The target is a DUF3562 domain-containing protein from a Betaproteobacteria bacterium.

Target sequence: MQTPYENRDEEAFHQSVVNALAEEIRQPVENVRIVYESEFARLKSRAKVKNYLALLTSRRTREKLLGKPSE

Starting antibody Fv, numbered sequentially along each chain: VH: EVQLVESGGGLVQPGGSLRLSCAASGFTISFYYMHWVRQAPGKGLEWVASIFALGGPTYYADSVKGRFTISADTSKNTAYLQMNSLRAEDTAVYYCAREEIEIGGREIIGMRYWGQGTLVTVSS VL: DIQMTQSPSSLSASVGDRVTITCRASQSIGNYLAWYQQKPGKAPKLLIYSASNLASGVPSRFSGSRSGTDFTLTISSLQPEDFATYYCQQTFSSSLTYTFGQGTKVEIK

Computed backbone of the complex, before any changes:
């Protein structure tokens, strides 16, 4: 599967976030990665500040996997 | 309700070390940027450090780089500031703050929630 | 590093006065600027975000505006509870470095 990341540094950063998120919400890392990368791609063009993409994507990923509202 | 409680301040000699804690309640620190901001007596606010607890990106003001380390323990819902090689100019009240972003990520709201602060005095 | 130059450093005013505080960024930061109010012995309170948006619970007598790299906080009719120190903060995010202006103390005349 092609990743939505522009370079190796971005990929490594977000893979670190995916690993930490999977541990935090107690979900398989593979499932978290799939949802995370889908949400990252969706949010990337809309976010005003790129530094918050990991935060926003993590919140959305938790919402989709656990059924919890983002916020 | 969102609450932030700083602790660990005190009197320390120059060259010494302190570790500050910011215990959070009413939210999970994992999904926010957490910040340390200090204020020297009678002076203005100075941003010190920031962390995103998931994945651990950290950011520091130039005045503290190499001496201070921000960290988080998500299992304790607590952020930390390890301060080493302390100097007189580090004397300040240290606040922790949570950054707020508008739903959908279109606007940065800023540091909406702050703790009460903890005093660090660096003096001989 | 982005420098925030805030002016005046202090001012004296009476209840009912219109008060204007300015903050200049050393480079373009778009609308990434917040304003805070701080009373002695208390933590800062967010007033304005994104240069002009009023934070929840903040009275409408507070407003913010931008012209280029110049930012203004205005209190349209000063109230007794508005005597405090005010800070601007840039939130321009390319490195997540945040800097505050030096502050403006608003005192009773």
């Amino acid at each position: 599967m092609q990743t939505p990341y522009e370079n190796r540094d971005e990929e490594a950063f977000h893979q670190s976030v995916v690993n930490a998120l999977a541990e935090e919400i107690r979900q398989p890392v593979e499932n978290v990665r799939i949802v995370y990368e889908s949400e990252f791609a969706r949010l990337k063009s809309r976010a005003k500040v790129k530094n918050y993409l990991a935060l926003l994507t993590s919140r959305r990923t938790r919402e989709k996997l656990l059924g919890k509202p983002s916020e | 309700e969102v609450q932030l409680v700083e602790s660990g301040g005190g009197l320390v000699q120059p060259g010494g070390s302190l570790r500050l804690s910011c215990a959070a309640s009413g939210f999970t620190i994992s999904f926010y940027y957490m910040h340390w901001v200090r204020q020297a007596p009678g002076k203005g606010l100075e941003w010190v450090a920031s962390i995103f607890a998931l994945g651990g990106p950290t950011y520091y003001a130039d005045s503290v780089k190499g001496r201070f380390t921000i960290s988080a323990d998500t299992s304790k819902n607590t952020a930390y500031l390890q301060m080493n090689s302390l100097r007189a100019e580090d004397t300040a009240v240290y606040y922790c703050a949570r950054e707020e972003i508008e739903i959908g990520g279109r606007e940065i709201i800023g540091m909406r929630y702050w703790g009460q602060g903890t005093l660090v005095t660096v003096s001989s | 590093d982005i420098q925030m130059t805030q002016s005046p450093s202090s001012l004296s005013a009476s209840v009912g006065d219109r008060v204007t505080i300015t903050c200049r960024a050393s480079q373009s930061i778009g609308n990434y600027l917040a304003w805070y109010q701080q009373k002695p012995g208390k933590a800062p309170k967010l007033l304005i975000y994104s240069a002009s948006n009023l934070a929840s619970g903040v009275p409408s007598r507070f407003s913010g505006s931008r012209s280029g790299t110049d930012f203004t906080l205005t209190i349209s009719s000063l109230q007794p509870e508005d005597f405090a120190t005010y800070y601007c903060q840039q939130t321009f995010s390319s490195s997540l470095t945040y800097t505050f202006g030096q502050g403006t103390k608003v005192e009773i005349k």

All structures and binding changes here are computational predictions, not experimental observations.

## Heavy Gly104

Problem: Does mutating heavy Gly104 to Glu make the association less stable?

Solution: No, the predicted association becomes more stable. In CDR-H3, glycine only grazes target Leu56, whereas glutamate forms a salt bridge with target Arg46. Reaching this basic patch may explain the gain, though the benefit could come from having a side chain as much as from its charge. This variant becomes the incumbent.

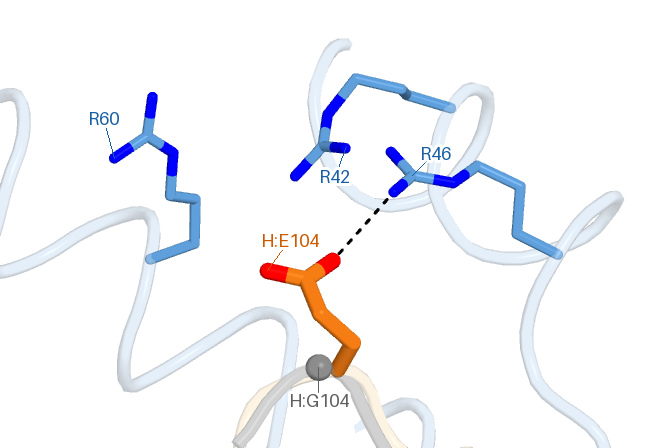
Heavy Gly104 to Glu with target Arg42, Arg46 and Arg60; the old side chain is gray, the new one orange and the target's residues blue. Dashes in these pictures mark polar contacts in a single prediction; the text follows the consensus of the predictions, so the two can differ.

## Heavy Arg106

Problem: Does the heavy Arg106 to Glu variant gain or lose affinity?

Solution: Neither; predicted affinity is about the same. This CDR-H3 arginine sits near the like charge of target Arg46. Glutamate instead packs against target Ala47 and Leu56 and hydrogen-bonds to the Lys48 backbone. However, heavy Glu104 loses its salt bridge, so the changes may cancel. The incumbent stays.

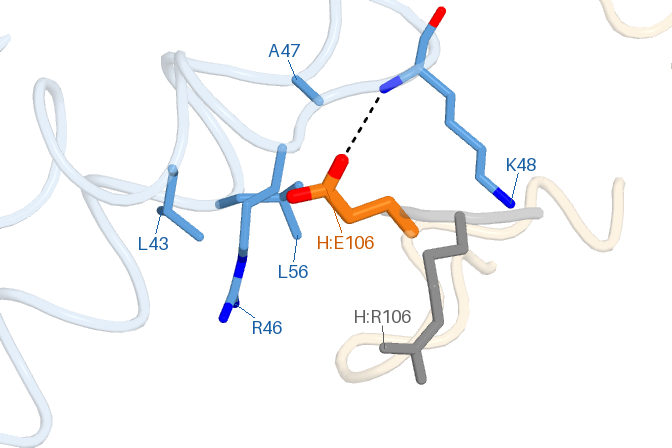
Heavy Arg106 to Glu with target Leu43, Arg46, Ala47, Lys48 and Leu56.

## Heavy Arg106 again

Problem: Characterise the binding outcome of heavy Arg106 to Asp.

Solution: Predicted binding is essentially unchanged. Aspartate rests against target Lys48, and heavy Tyr32 gains a hydrogen bond to target Glu71. Neither acidic replacement helps, which suggests that the repulsion from target Arg46 costs little. Arg106 is kept.

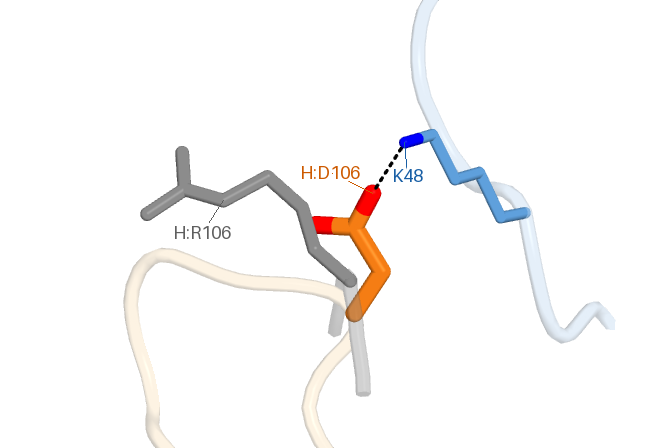
Heavy Arg106 to Asp with target Lys48.

## Heavy Phe31 and light Ser95

Problem: I'm curious: do heavy Phe31 to Leu and light Ser95 to Asp together hold the target more firmly than the incumbent does?

Solution: No, far less firmly in the model, and both are dropped. In CDR-H1, Phe31 lies against target Leu21, Glu24, Ser58, Arg59 and Arg62. Leucine keeps only the arginine contacts, including a backbone hydrogen bond to Arg59. Heavy Ser30 also stops packing on target Glu24, and light Tyr32 shifts from target Val49 to Lys48.

Light position 95 has no stable contact with either side chain. Losing the broad aromatic ring is therefore the likelier cause, but neither mutation is tested alone.

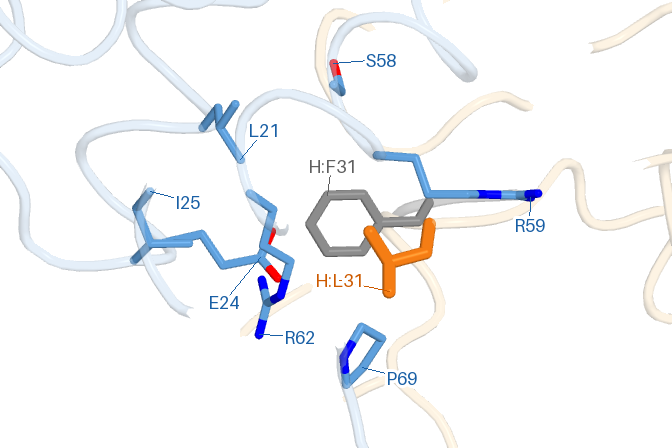
Heavy Phe31 to Leu with target Leu21, Glu24, Ile25, Ser58, Arg59, Arg62 and Pro69.

## Heavy Tyr32 and Glu104

Problem: Any binding penalty from heavy Tyr32 to Pro with heavy Glu104 to Gly?

Solution: Yes, a large predicted penalty. In the incumbent, Tyr32 packs against target Arg59 and Glu104 pairs with target Arg46. The variant cannot be placed on the target with confidence, so its contacts are unknown. Proline could distort CDR-H1 while glycine undoes the earlier gain, but their shares cannot be separated. Neither is kept.

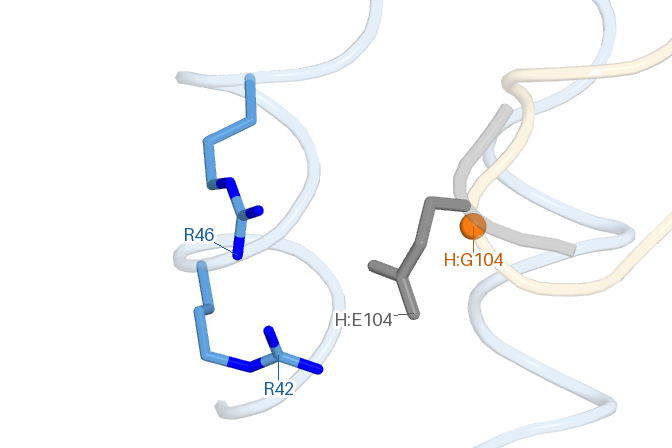
Heavy Glu104 to Gly with target Arg42 and Arg46.

## Heavy Phe52

Problem: Which binds more tightly, the heavy Phe52 to Trp variant or the incumbent?

Solution: The variant, by prediction, and it takes over as incumbent. In CDR-H2, phenylalanine covers target Ala54 and Leu55. The larger tryptophan keeps both and reaches Val17, plausibly filling this hydrophobic patch better.

Elsewhere, heavy Gly105 gains a backbone hydrogen bond with target Val49, and light Leu96 meets target Tyr52. Heavy Tyr33 loses its hydrogen bond to the target Asn51 backbone, and target Arg46 parts from both heavy Glu104 and Arg106. The gain may thus involve more than the ring.

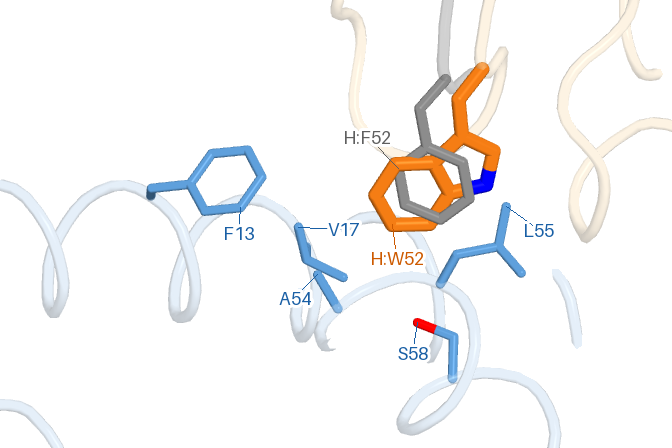
Heavy Phe52 to Trp with target Phe13, Val17, Ala54, Leu55 and Ser58.

## Light Leu96

Problem: Does light Leu96 to Tyr make the association less stable?

Solution: No, predicted stability is about the same. This CDR-L3 leucine touches target Asn51 and Tyr52, while tyrosine touches only Asn51. The ring finds no new partner, and the lost contact appears minor. Leu96 stays.

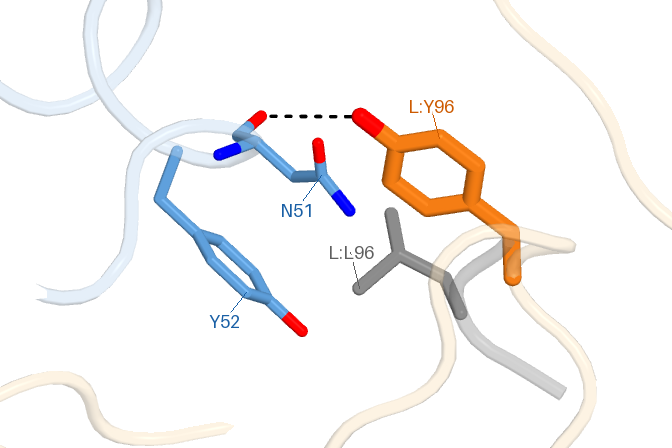
Light Leu96 to Tyr with target Asn51 and Tyr52.

## Light Tyr32

Problem: Tell me whether light Tyr32 to Val gains or loses affinity.

Solution: Neither; computed affinity barely moves. The CDR-L1 tyrosine packs against target Val49, a contact the shorter valine does not sustain. Light Leu96 also leaves target Tyr52, while light Phe92 picks up target Asn51. These light-chain contacts seem minor or interchangeable, and the incumbent remains.

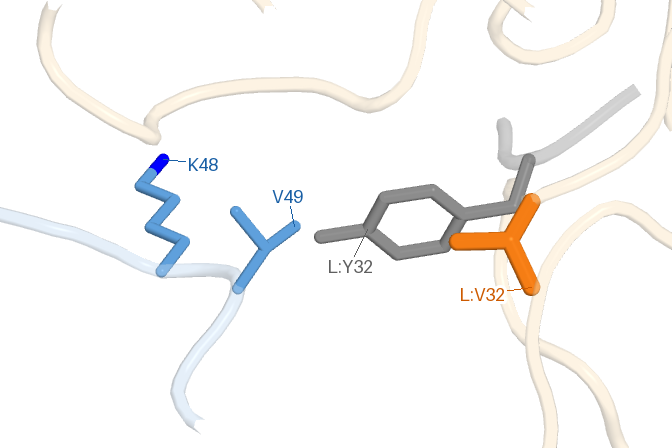
Light Tyr32 to Val with target Lys48 and Val49.

## Heavy Tyr33

Problem: Characterise the binding outcome of heavy Tyr33 to Ala.

Solution: Predicted binding is impaired. This CDR-H1 tyrosine packs against target Tyr52 and Leu55, which alanine scarcely reaches. Light Leu96 loses target Asn51 too. A lone methyl group probably leaves a gap over this hydrophobic surface, and the mutation is discarded.

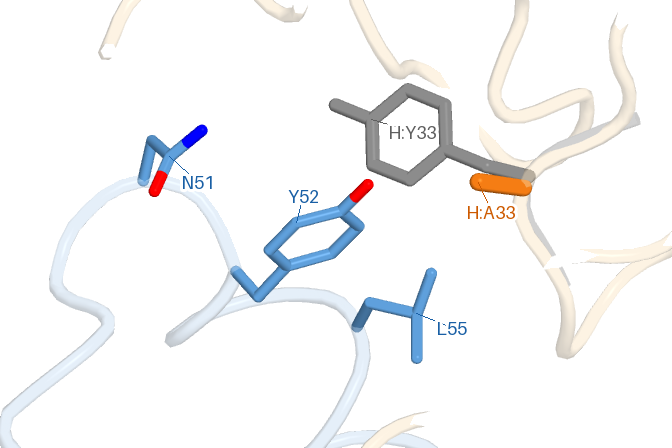
Heavy Tyr33 to Ala with target Asn51, Tyr52 and Leu55.

## Heavy Tyr33 again

Problem: Does heavy Tyr33 to Arg leave the target bound more firmly than in the incumbent?

Solution: No, about as firmly in the model. Arginine gives up target Leu55 but still packs against target Tyr52. Its long side chain apparently supplies the bulk that alanine lacks, without needing a ring. Tyr33 is retained.

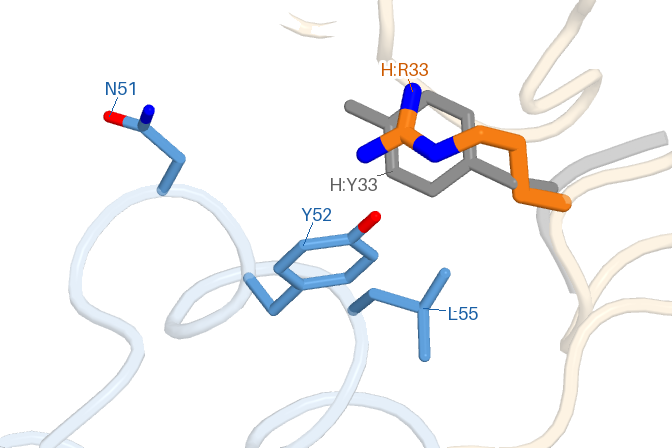
Heavy Tyr33 to Arg with target Asn51, Tyr52 and Leu55.

## Heavy Pro57 and Ile103

Problem: Any binding penalty from heavy Pro57 to Leu with heavy Ile103 to Asp?

Solution: None; the model predicts a bonus, and both mutations enter the incumbent. Pro57 in CDR-H2 touches target Phe13 in the starting design but no longer does so reliably. Leucine restores that hydrophobic contact.

In CDR-H3, Ile103 brushes target Leu43, Leu56 and Arg60. Aspartate brushes the same leucines and Arg59, and may suit the basic surroundings, though it forms no salt bridge. Light Leu96 loses target Asn51. Leu57 offers the clearer explanation, but the credit belongs to the pair.

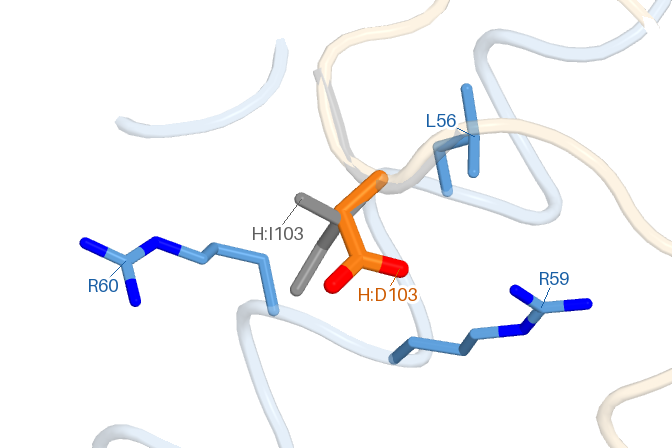
Heavy Ile103 to Asp with target Leu56, Arg59 and Arg60.

## Light Leu96 again

Problem: Compare the light Leu96 to Pro variant with the incumbent: which binds more tightly?

Solution: Neither; their predictions look equivalent. Leucine now has no lasting target contact, and proline only skims target Tyr52. With tyrosine also tolerated, this position seems to contribute little. The incumbent stands.

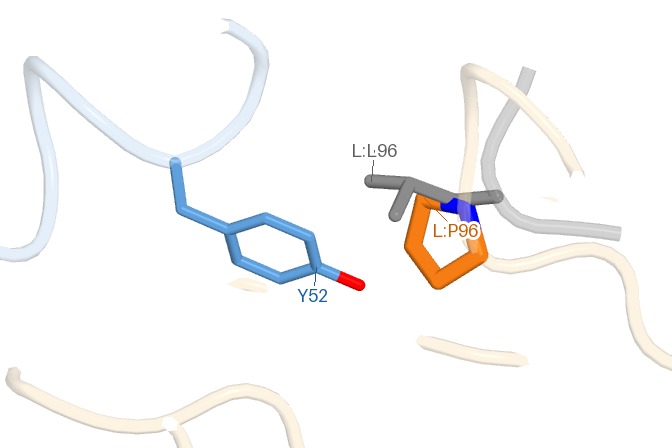
Light Leu96 to Pro with target Tyr52.

## Heavy Asp103

Problem: Does heavy Asp103 to Glu destabilise the association?

Solution: No, modelled stability is much the same. Glutamate keeps the charge and the glancing contacts with target Leu43 and Leu56, but loses the one with Arg59. The extra length brings no salt bridge, which may be why it adds nothing. Asp103 stays.

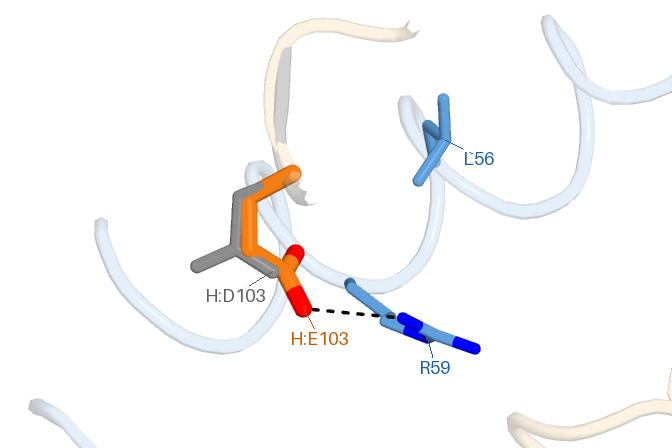
Heavy Asp103 to Glu with target Leu56 and Arg59.

## Heavy Tyr33 revisited

Problem: Does the heavy Tyr33 to Ile variant gain or lose affinity?

Solution: Neither, according to the prediction. Isoleucine covers target Tyr52 and Leu55 as tyrosine does, although heavy Glu99 stops packing against Tyr52. Alongside the alanine and arginine results, this suggests that the position mainly needs enough bulk to reach target Tyr52. The incumbent is unchanged.

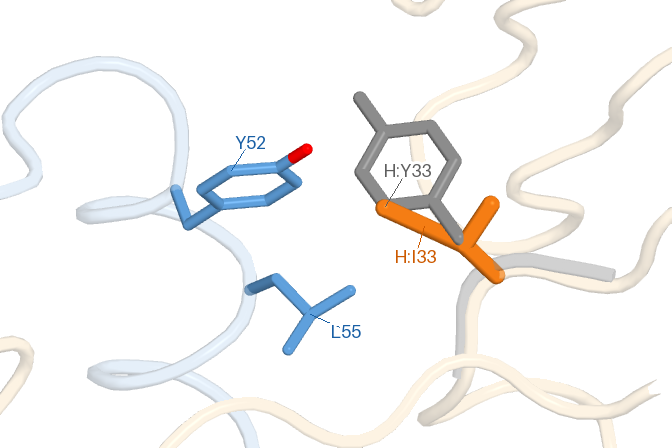
Heavy Tyr33 to Ile with target Tyr52 and Leu55.

## Heavy Glu104

Problem: Characterise the binding outcome of heavy Glu104 to Leu.

Solution: Predicted binding is about the same. In this incumbent, glutamate forms a salt bridge with target Arg42. Leucine trades it for faint contacts with target Leu43, Arg46, Ala47, Leu56 and Arg60. The charge thus appears dispensable here, and the earlier gain over glycine may partly reflect filling space or stiffening the loop. Glu104 is kept.

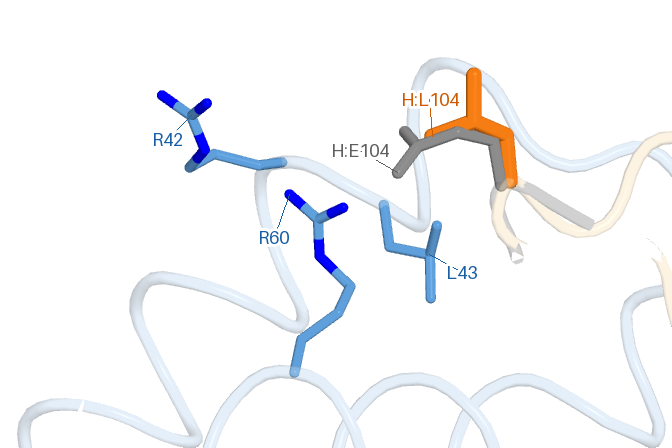
Heavy Glu104 to Leu with target Arg42, Leu43 and Arg60.

## Light Tyr98

Problem: I'd appreciate your insight: does light Tyr98 to Leu hold the target more firmly than the incumbent does?

Solution: No, it is predicted to hold about as firmly. The CDR-L3 tyrosine hydrogen-bonds to target Tyr52, while leucine has no hydroxyl and makes no persistent contact. That bond seems expendable, perhaps because the heavy chain also engages this target residue. Tyr98 stays.

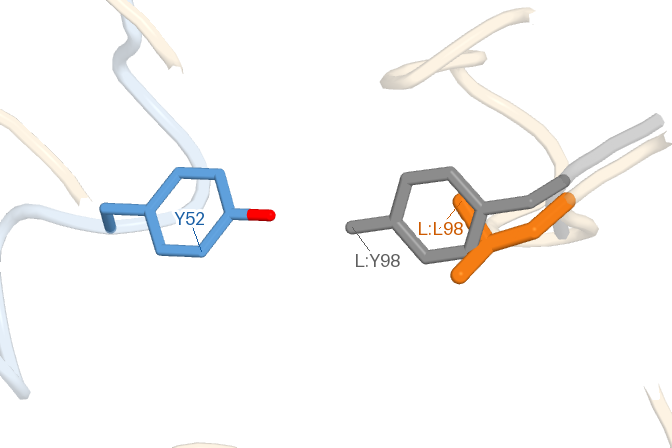
Light Tyr98 to Leu with target Tyr52.

## What the target wants

The best design carries four heavy-chain mutations: Phe52 to Trp, Pro57 to Leu, Ile103 to Asp and Gly104 to Glu. It is predicted to bind far better than the starting design, with a confidently modelled interface.

Final sequence: VH: EVQLVESGGGLVQPGGSLRLSCAASGFTISFYYMHWVRQAPGKGLEWVASIWALGGLTYYADSVKGRFTISADTSKNTAYLQMNSLRAEDTAVYYCAREEIEDEGREIIGMRYWGQGTLVTVSS VL: DIQMTQSPSSLSASVGDRVTITCRASQSIGNYLAWYQQKPGKAPKLLIYSASNLASGVPSRFSGSRSGTDFTLTISSLQPEDFATYYCQQTFSSSLTYTFGQGTKVEIK

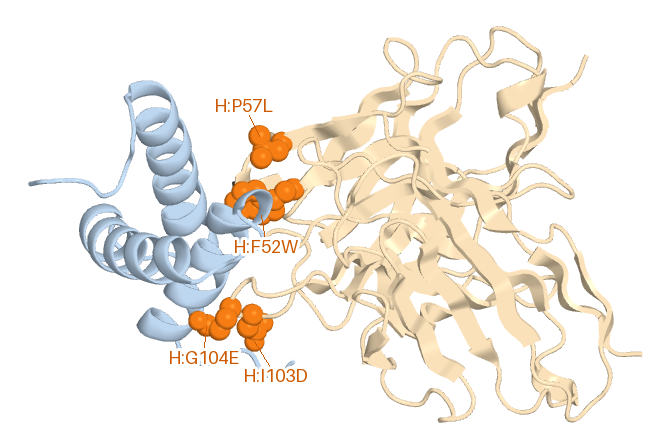
The final complex, with the target pale blue, the binder pale orange and the side chains that differ from the start as orange spheres.

The predictions favor broad hydrophobic coverage of the target's helices by the heavy chain. Heavy Phe31 spreads its ring from target Leu21 and Glu24 to Arg62, with heavy Ser30 hydrogen-bonding to Glu24. In CDR-H2, Trp52 covers target Val17, Ala54 and Leu55, Leu54 covers target Ala20 and Leu21, and Leu57 reaches target Phe13.

Target Tyr52 is a hub, surrounded by heavy Tyr33, Ile101 and Ile108 and hydrogen-bonded by heavy Glu99. Heavy position 33 appears to need bulk, with tyrosine, isoleucine and arginine all serving. Near the target's arginines, acidic residues fit heavy 103 and 104, although leucine does as well at 104 and reversing the charge at heavy 106 adds nothing. Light positions 32, 96 and 98 tolerate the mutations tried without improving.

The predictions argue against alanine at heavy 33 and favor a side chain over glycine at heavy 104. They also counsel caution with leucine at heavy 31 and proline at heavy 32, though each of those large losses comes with a second mutation.